# Fitting a minibinder to ribosome-binding factor A

The binder covers a surface of ribosome-binding factor A made of a helix, the sheet beside it and an extended strand near the end of the chain. This target comes from a bacterium of the candidate division Zixibacteria. The binder, 94 residues long, lays its first strand along the extended target strand and sets two helices against the neighbouring surface.

Target sequence: MKRFNRADRVKSQILRDIQTMLEQELAAKIKGMVTFTDVEISGDLRYATVYYSVLGQEEQKKQAAQYLGGIQKRVQSDLGSLLRLKHTPEIKFAFDPSIERGMRIEQLLNEIEQEKKQSGLDHS

Starting binder sequence: QNSLKMIVKITIENLAEKKIETYAMFVANLAHKLLKEYETAIITFPDGDTIELSKESKESVFEITDKVKAKFEKILEEQEDDDGEMTIVIIEAQ

Structure prediction before any mutation:
């Protein structure tokens, strides 16, 4: 079944386009991982807030906020070209802390790093 | 040369109450990022289904997200409205 609501479809499209558009440059600039999590569009369609989360330490969160803040106007221009909207909303990025509360990520490193110290942890 | 394997456990609480596309994109983005450093990544879901990815396949984060979202939708159809349910996803990269 195709998407039910045009507004929801535009929000989802903006979210995906921003993730794809910024993937390589964010990977180059920020050591952590930035994921765009939601888009809110004002009722007059003049403003869009793009929410993001960061997998990383406070340094990566600070880097992400600074970098994203600096590119807002370029992203607005690029989105206007991609989406062919009648009016391109002004883009703002906002950190979304709720993802960290609903999701835990545990890095379970392979025993290879561990075993080099003691060799007693994995003999398979 | 990558001498390490990476295993990441992702625990999502109350997936039925979440915006599944957002969490699917998070999982997909993590797997895609791991493929920058590793040759393959396997995403395993609670029902035993998997998504197998390789650096050579060149799938975008978008394409991976759609695959993960479909797996989440299948899981939610089976569980239906279960508060406190934990959804555990494993990503193994090597």
């Amino acid at each position: 079944m195709k998407r039910f609501n045009r507004a929801d479809r535009v929000k989802s499209q903006i979210l995906r386009d921003i993730q794809t558009m910024l993937e390589q440059e964010l990977a180059a600039k920020i050591k952590g991982m930035v994921t765009f999590t939601d888009v809110e569009i004002s009722g007059d369609l003049r403003y869009a807030t793009v929410y993001y989360s960061v997998l990383g330490q406070e340094e990566q969160k600070k880097q992400a906020a600074q970098y994203l803040g600096g590119i807002q106007k370029r992203v607005q221009s690029d989105l206007g070209s991609l989406l062919r909207l009648k009016h391109t909303p002004e883009i703002k990025f906002a950190f979304d802390p709720s993802i960290e509360r609903g999701m835990r990520i545990e890095q379970l490193l392979n025993e290879i790093e561990q075993e080099k110290k003691q060799s007693g942890l994995d003999h398979s | 040369q990558n001498s390490l394997k990476m295993i990441v456990k992702i625990t999502i609480e109350n997936l039925a109450e979440k915006k599944i596309e957002t969490y699917a994109m998070f999982v997909a983005n993590l797997a895609h990022k791991l493929l920058k450093e590793y040759e393959t990544a396997i995403i395993t879901f609670p029902d035993g289904d998997t998504i197998e990815l390789s650096k050579e396949s060149k799938e975008s984060v978008f394409e991976i997200t759609d695959k993960v979202k479909a797996k989440f939708e299948k899981i939610l159809e089976e569980q239906e409205d279960d508060d406190g349910e934990m959804t555990i996803v494993i990503i193994e990269a090597q």

All structures and binding effects here are computed, and none has been measured. Each variant is compared with its parent, the best design up to that point, and substitutions carry forward only when a variant becomes the new parent.

## Where the binder's helices meet the target

What does F62L do to the binder's second helix, where F62 rests against target R16? It is expected to help greatly, and this variant becomes the parent. L62 keeps the contact with R16 and also reaches target Q19, while binder V61 gains a contact with target E23 and binder K18 with target G102. The smaller leucine probably lets the helices settle together better than a rigid ring does.

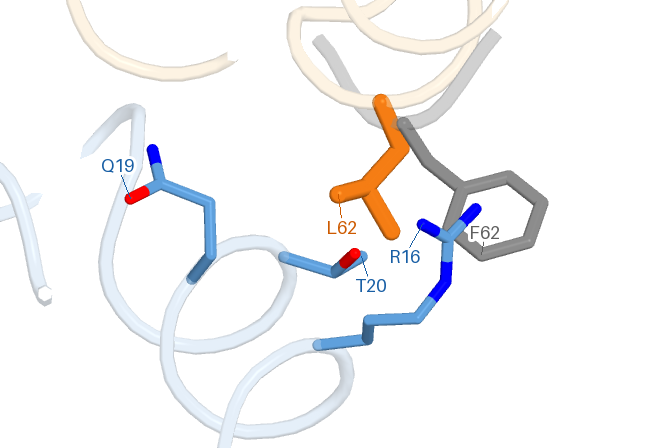
F62L beside target R16, Q19 and T20, with the old side chain in gray, the new one in orange and target residues in blue. These views use one predicted model apiece and draw its polar contacts as dashes; only those that persist from model to model count as bonds in the text.

How does L62R fare, with arginine replacing the leucine that touches target R16 and Q19? The substitution is expected to hurt badly. No reliable pose emerges, so there are no new contacts to read. A plausible cause is repulsion between the added positive charge and target R16.

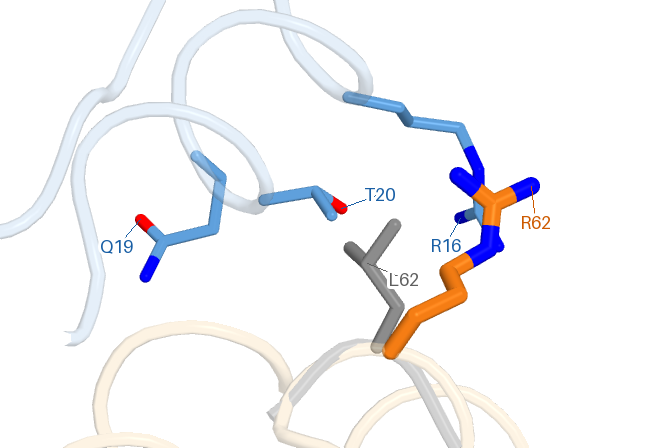
L62R laid onto the parent's pose, with target R16, Q19 and T20.

In the binder's first helix, N29 touches target M33 and hydrogen-bonds to target T35 and the backbone of V34, so what follows from N29A? It is expected to hurt a great deal. Alanine only grazes M33 and T35, and binder K18 leaves target G102, although binder F26 picks up target S53. The likely cost is the missing amide, since a methyl group cannot supply hydrogen bonds to the target's sheet.

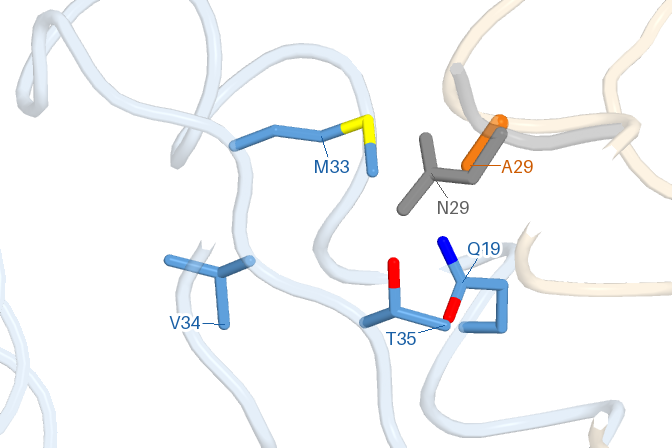
N29A with target Q19, M33, V34 and T35.

What about T22I, at a binder threonine that leans on target T37 and hydrogen-bonds to its backbone? This is expected to hurt severely. Isoleucine touches target T37 and I99 but has no hydroxyl to offer. Binder K19 loses its salt bridge to target D38, and binder N29 its bond to the target V34 backbone. New polar contacts form elsewhere, including binder E13 with target R104, which suggests that the extra bulk nudges the binder into a poorer fit.

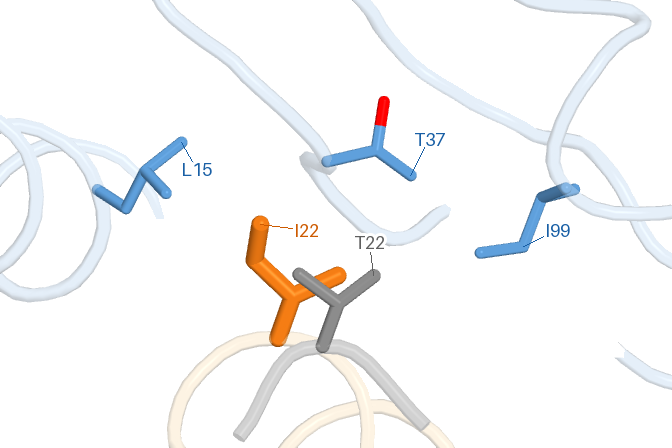
T22I among target L15, T37 and I99.

What happens with L4K/T22G/V61L, given that binder L4 skims target residues N110 to E113, T22 bonds to target T37, and V61 meets target Q19 and E23? Together the substitutions are expected to help, and all three pass into the new parent. K4 lies against target I112, G22 sits lightly by target T37 and I99, and L61 contacts Q19. Binder I7 gains a backbone hydrogen bond with target L109, and binder L62 trades target Q19 for T20. Glycine may allow a close approach that isoleucine obstructs, but no single substitution can be given the credit.

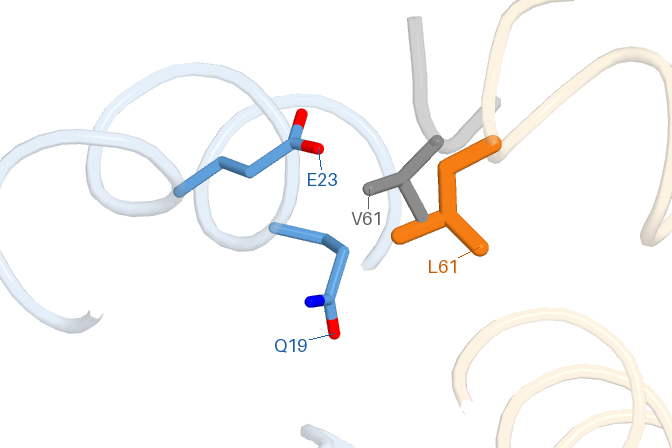
V61L, one of the three substitutions, with target Q19 and E23.

## The binder's N-terminus and first strand

Does N2S matter, at a binder loop residue that only brushes target H123? Predicted binding is about the same, and the parent stays. Serine holds no lasting contact, and binder L62 slips off target T20. The asparagine probably contributes too little to be missed.

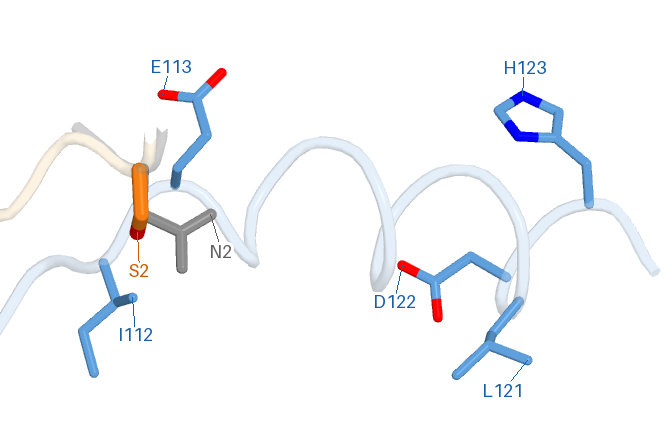
N2S with target I112, E113, L121, D122 and H123.

And Q1H, where the binder's first residue has no settled partner on the target? It is expected to make no real difference. Histidine makes only a glancing contact with target K117, as might be expected of a mobile chain end.

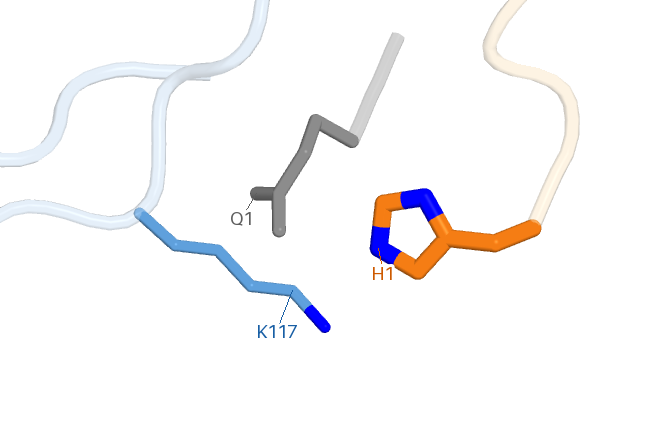
Q1H near target K117, with the parent laid onto the new pose.

Binder K9 pairs its backbone with target E106, forms a salt bridge to the same residue and touches target L108, so what does K9N do? It is expected neither to help nor to hurt. Asparagine gives up the salt bridge and the L108 contact but keeps the backbone hydrogen bond. Strand pairing seems to matter more here than the charge pair, perhaps because water competes for those charges.

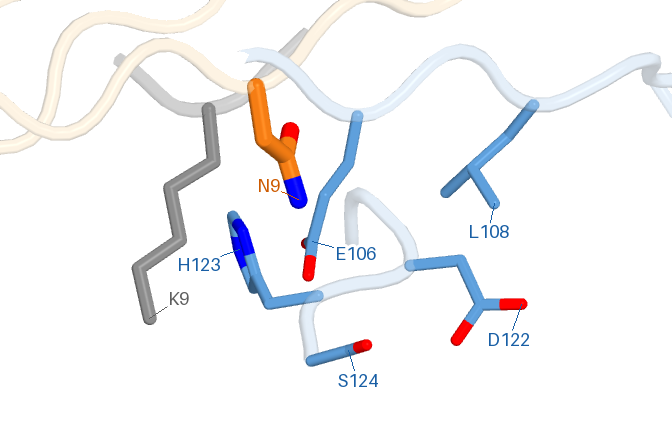
K9N with target E106 and L108 and the target's last residues, D122 to S124.

## Around the target's helix and sheet

What comes of T65Y, which puts a ring on the binder's second helix where threonine makes no stable target contact? The substitution is expected to help, and it joins the parent. Y65 lightly touches target L15 and R16, and binder M25 now rests on L15. Binder I10 loses target I105, and binder E21 loses a salt bridge to R16. The ring may fill out the edge of the interface, though such light contacts do not fully explain the gain.

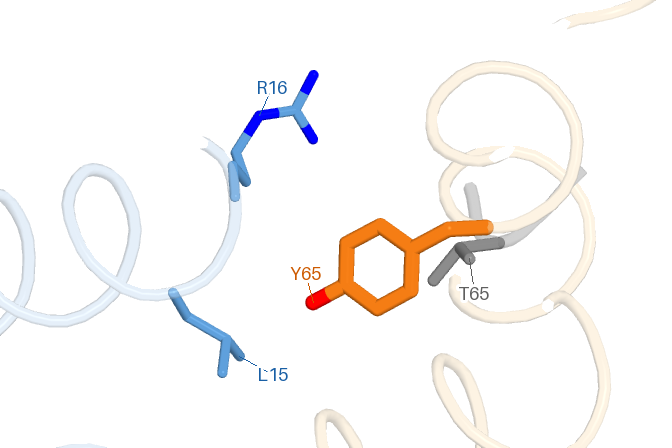
T65Y beside target L15 and R16.

How does the design respond to Y23N, where the binder's tyrosine lies against target I99 and M103? This variant is expected to hurt sharply, and it cannot be placed on the target with confidence. A short polar side chain presumably fails to cover the hydrophobic patch that the ring spans in the parent.

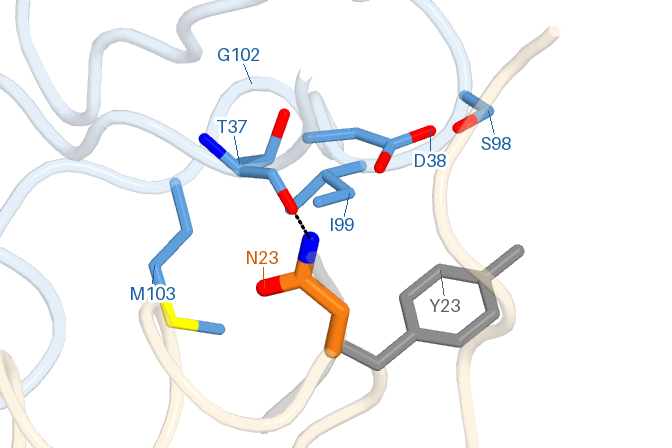
Y23N with target residues including T37, I99, G102 and M103.

What is the effect of M25R, at a binder methionine nestled among target L15, Q19 and T35? It is expected to hurt heavily. Arginine contacts target L15 and T37 instead. The backbone hydrogen bond between binder G22 and T37 disappears, as do the contacts of binder H32 with target E23 and binder L62 with target T20. A long charged group probably fits poorly between the target's helix and sheet, disturbing both binder helices.

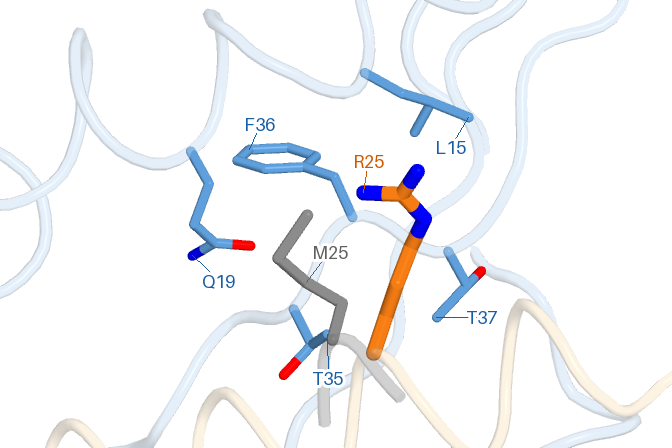
M25R amid target L15, Q19, T35, F36 and T37.

## The paired strands and the adjoining helices

Does M6L change anything on the binder's first strand, where methionine meets target Q107 and N110? The prediction is essentially unchanged. Leucine touches the same residues, although binder I12 loses its contact with target M103. Either medium-sized hydrophobic side chain appears adequate here.

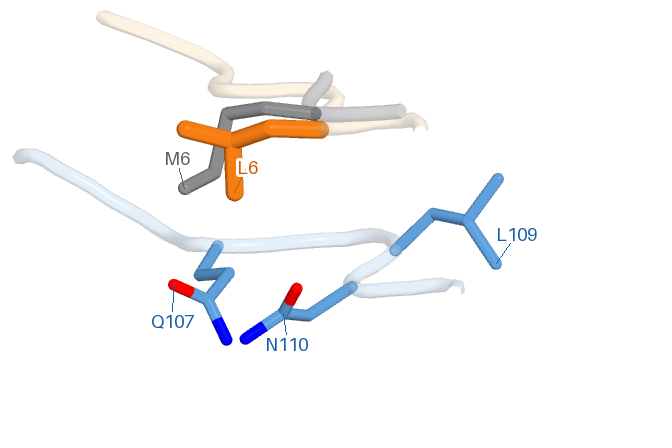
M6L with target Q107, L109 and N110.

Next door, binder I7 makes side-chain contacts and backbone hydrogen bonds with target L108 and L109, so what does I7Y bring? No appreciable effect on binding is expected. Tyrosine still lies against both leucines and keeps the bond to L108, while the bond to L109 and the salt bridge from binder K9 to target E106 drop out. The ring seems to supply a comparable nonpolar surface.

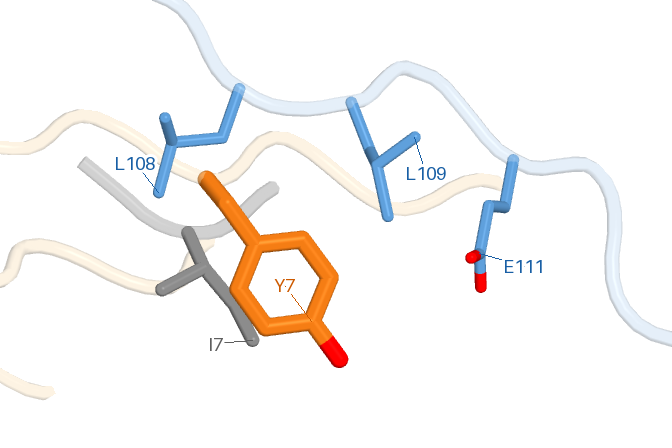
I7Y alongside target L108, L109 and E111.

What of I7Y/L61V/L62F, which alters binder I7 on target L108 and L109, L61 on target Q19, and L62 on target R16 and T20? The combination is expected to hurt greatly. Y7 retains only L108, V61 just grazes target E23, and F62 touches R16, Q19 and T20. Binder M25 also loses target L15. Since I7Y alone is neutral, suspicion falls on the second helix. That agrees with the earlier preference for leucine at 62, though the substitutions may also interact.

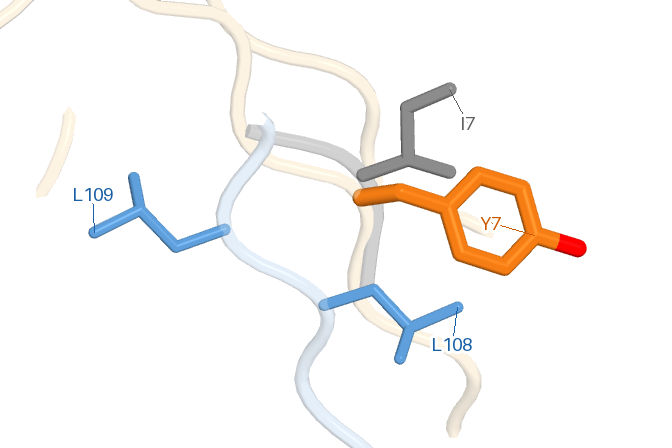
I7Y within the triple variant, with target L108 and L109.

Binder F26 spreads from the first helix across target M33, T35, L55, M103 and I105, so how does F26I compare? It is expected to leave binding much as it is. Isoleucine keeps T35 and M103 and adds target T37 and I99, while binder I10 takes up the contact with I105. The salt bridge from binder K9 is lost. Rearranged hydrophobic packing may make up for the missing ring.

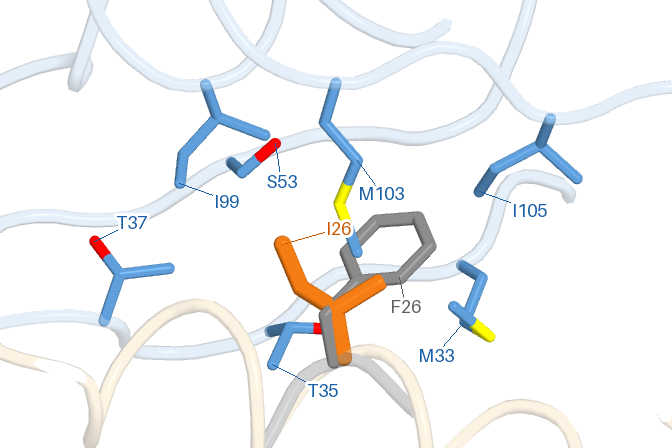
F26I with target residues including M33, T35, T37, I99, M103 and I105.

## Loops, strand and helices together

What does K4N/K19R/E21H do, when binder K4 has no steady partner in this parent, K19 forms salt bridges with target D38 and D96, and E21 skims target L15 and T37? It is expected to hurt. N4 stays free, R19 merely brushes target S98, and H21 lightly meets target S12, L15 and T37. Binder Y65 settles onto target R16. The lost salt bridges are a likely cause, even though arginine keeps the charge, but K19R is not tested alone.

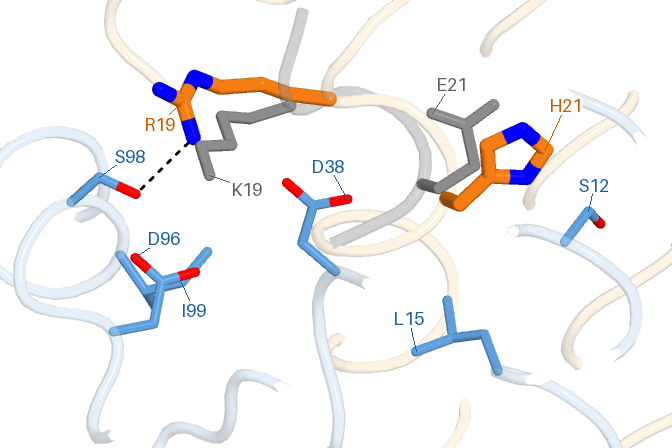
E21H and K19R with target S12, L15, D38, D96, S98 and I99.

How does M6L/K9H/M25V fare, replacing binder M6 on target Q107 and N110, K9 on target E106 and L108, and M25 on target L15, Q19 and T35? These substitutions are expected to hurt badly. The binder shifts, leaving L6 and H9 without stable contacts and V25 touching only T35, and binder I7 comes unpaired from target L108. Valine is short and a poor helix former, so M25V is a reasonable suspect, especially as M6L and K9N are each tolerated. Histidine at 9 could also contribute.

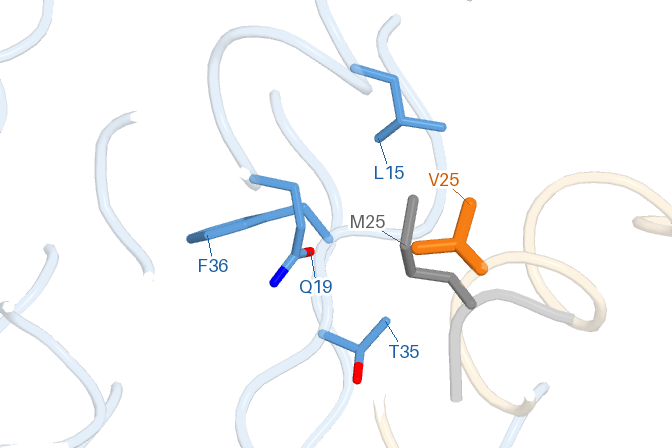
M25V with target L15, Q19, T35 and F36.

What does N2S do in the present parent, where binder N2 faintly contacts target Q114? Once more it is expected to have little effect. Serine finds no regular partner, which supports the view that this end of the binder adds little to the interface.

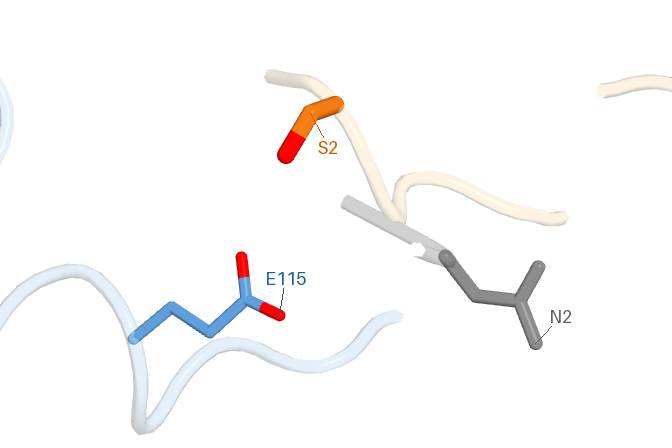
N2S near target E115, with the parent laid onto the new pose.

What results from T11V/D47N/L62E, where binder T11 pairs with and leans on target R104, D47 has no stable target contact, and L62 rests on target R16 and T20? The set is expected to hurt severely. E62 forms a salt bridge with R16, but the pose shifts, neither V11 nor N47 holds the target, and binder I7 loses target L108. Binder E85 and M86 now meet target G102. The new charge pair apparently cannot offset the disrupted strand pairing, and which substitution causes the shift is unresolved.

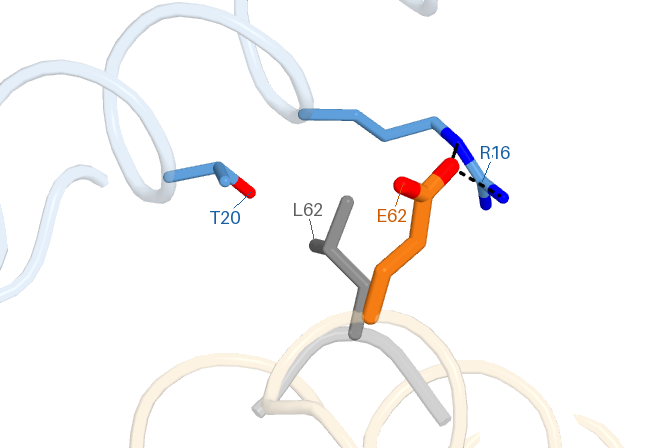
L62E with target R16 and T20.

## What this surface asks of a binder

The best design overall carries L4K/T22G/V61L/F62L/T65Y. It is predicted to bind far better than the start, and its interface is modelled with confidence.

Final binder sequence: QNSKKMIVKITIENLAEKKIEGYAMFVANLAHKLLKEYETAIITFPDGDTIELSKESKESLLEIYDKVKAKFEKILEEQEDDDGEMTIVIIEAQ

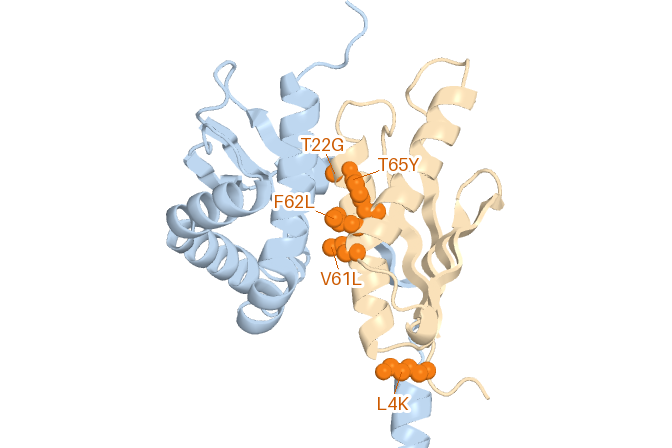
The final complex, with the target in pale blue, the binder in pale orange and the side chains that differ from the start as orange spheres.

The predictions favor a binder strand whose backbone, through I7, K9, T11 and E13, pairs with the target from G102 to L109. Its side chains have some freedom, since leucine at 6, tyrosine at 7 and asparagine at 9 are each tolerated alone. The binder's first two residues seem to matter little.

The first helix is more demanding. The models favor tyrosine at binder position 23 over target I99 and M103, a flexible nonpolar methionine at 25 between the target's helix and sheet, and asparagine at 29 to bond with target V34 and T35. Position 22 appears to need a small residue, while 26 accepts either phenylalanine or isoleucine. In the preceding loop, lysine at 19 looks worth keeping opposite target D38 and D96.

On the second helix, the favored arrangement is leucine at 62 against target R16 and T20, with tyrosine at 65 nearby. Leucine at 61 is supported only as part of a combination. The predictions argue against arginine at binder positions 25 or 62, added bulk at 22, loss of the ring at 23 or the amide at 29, and combinations that pull the paired strands apart.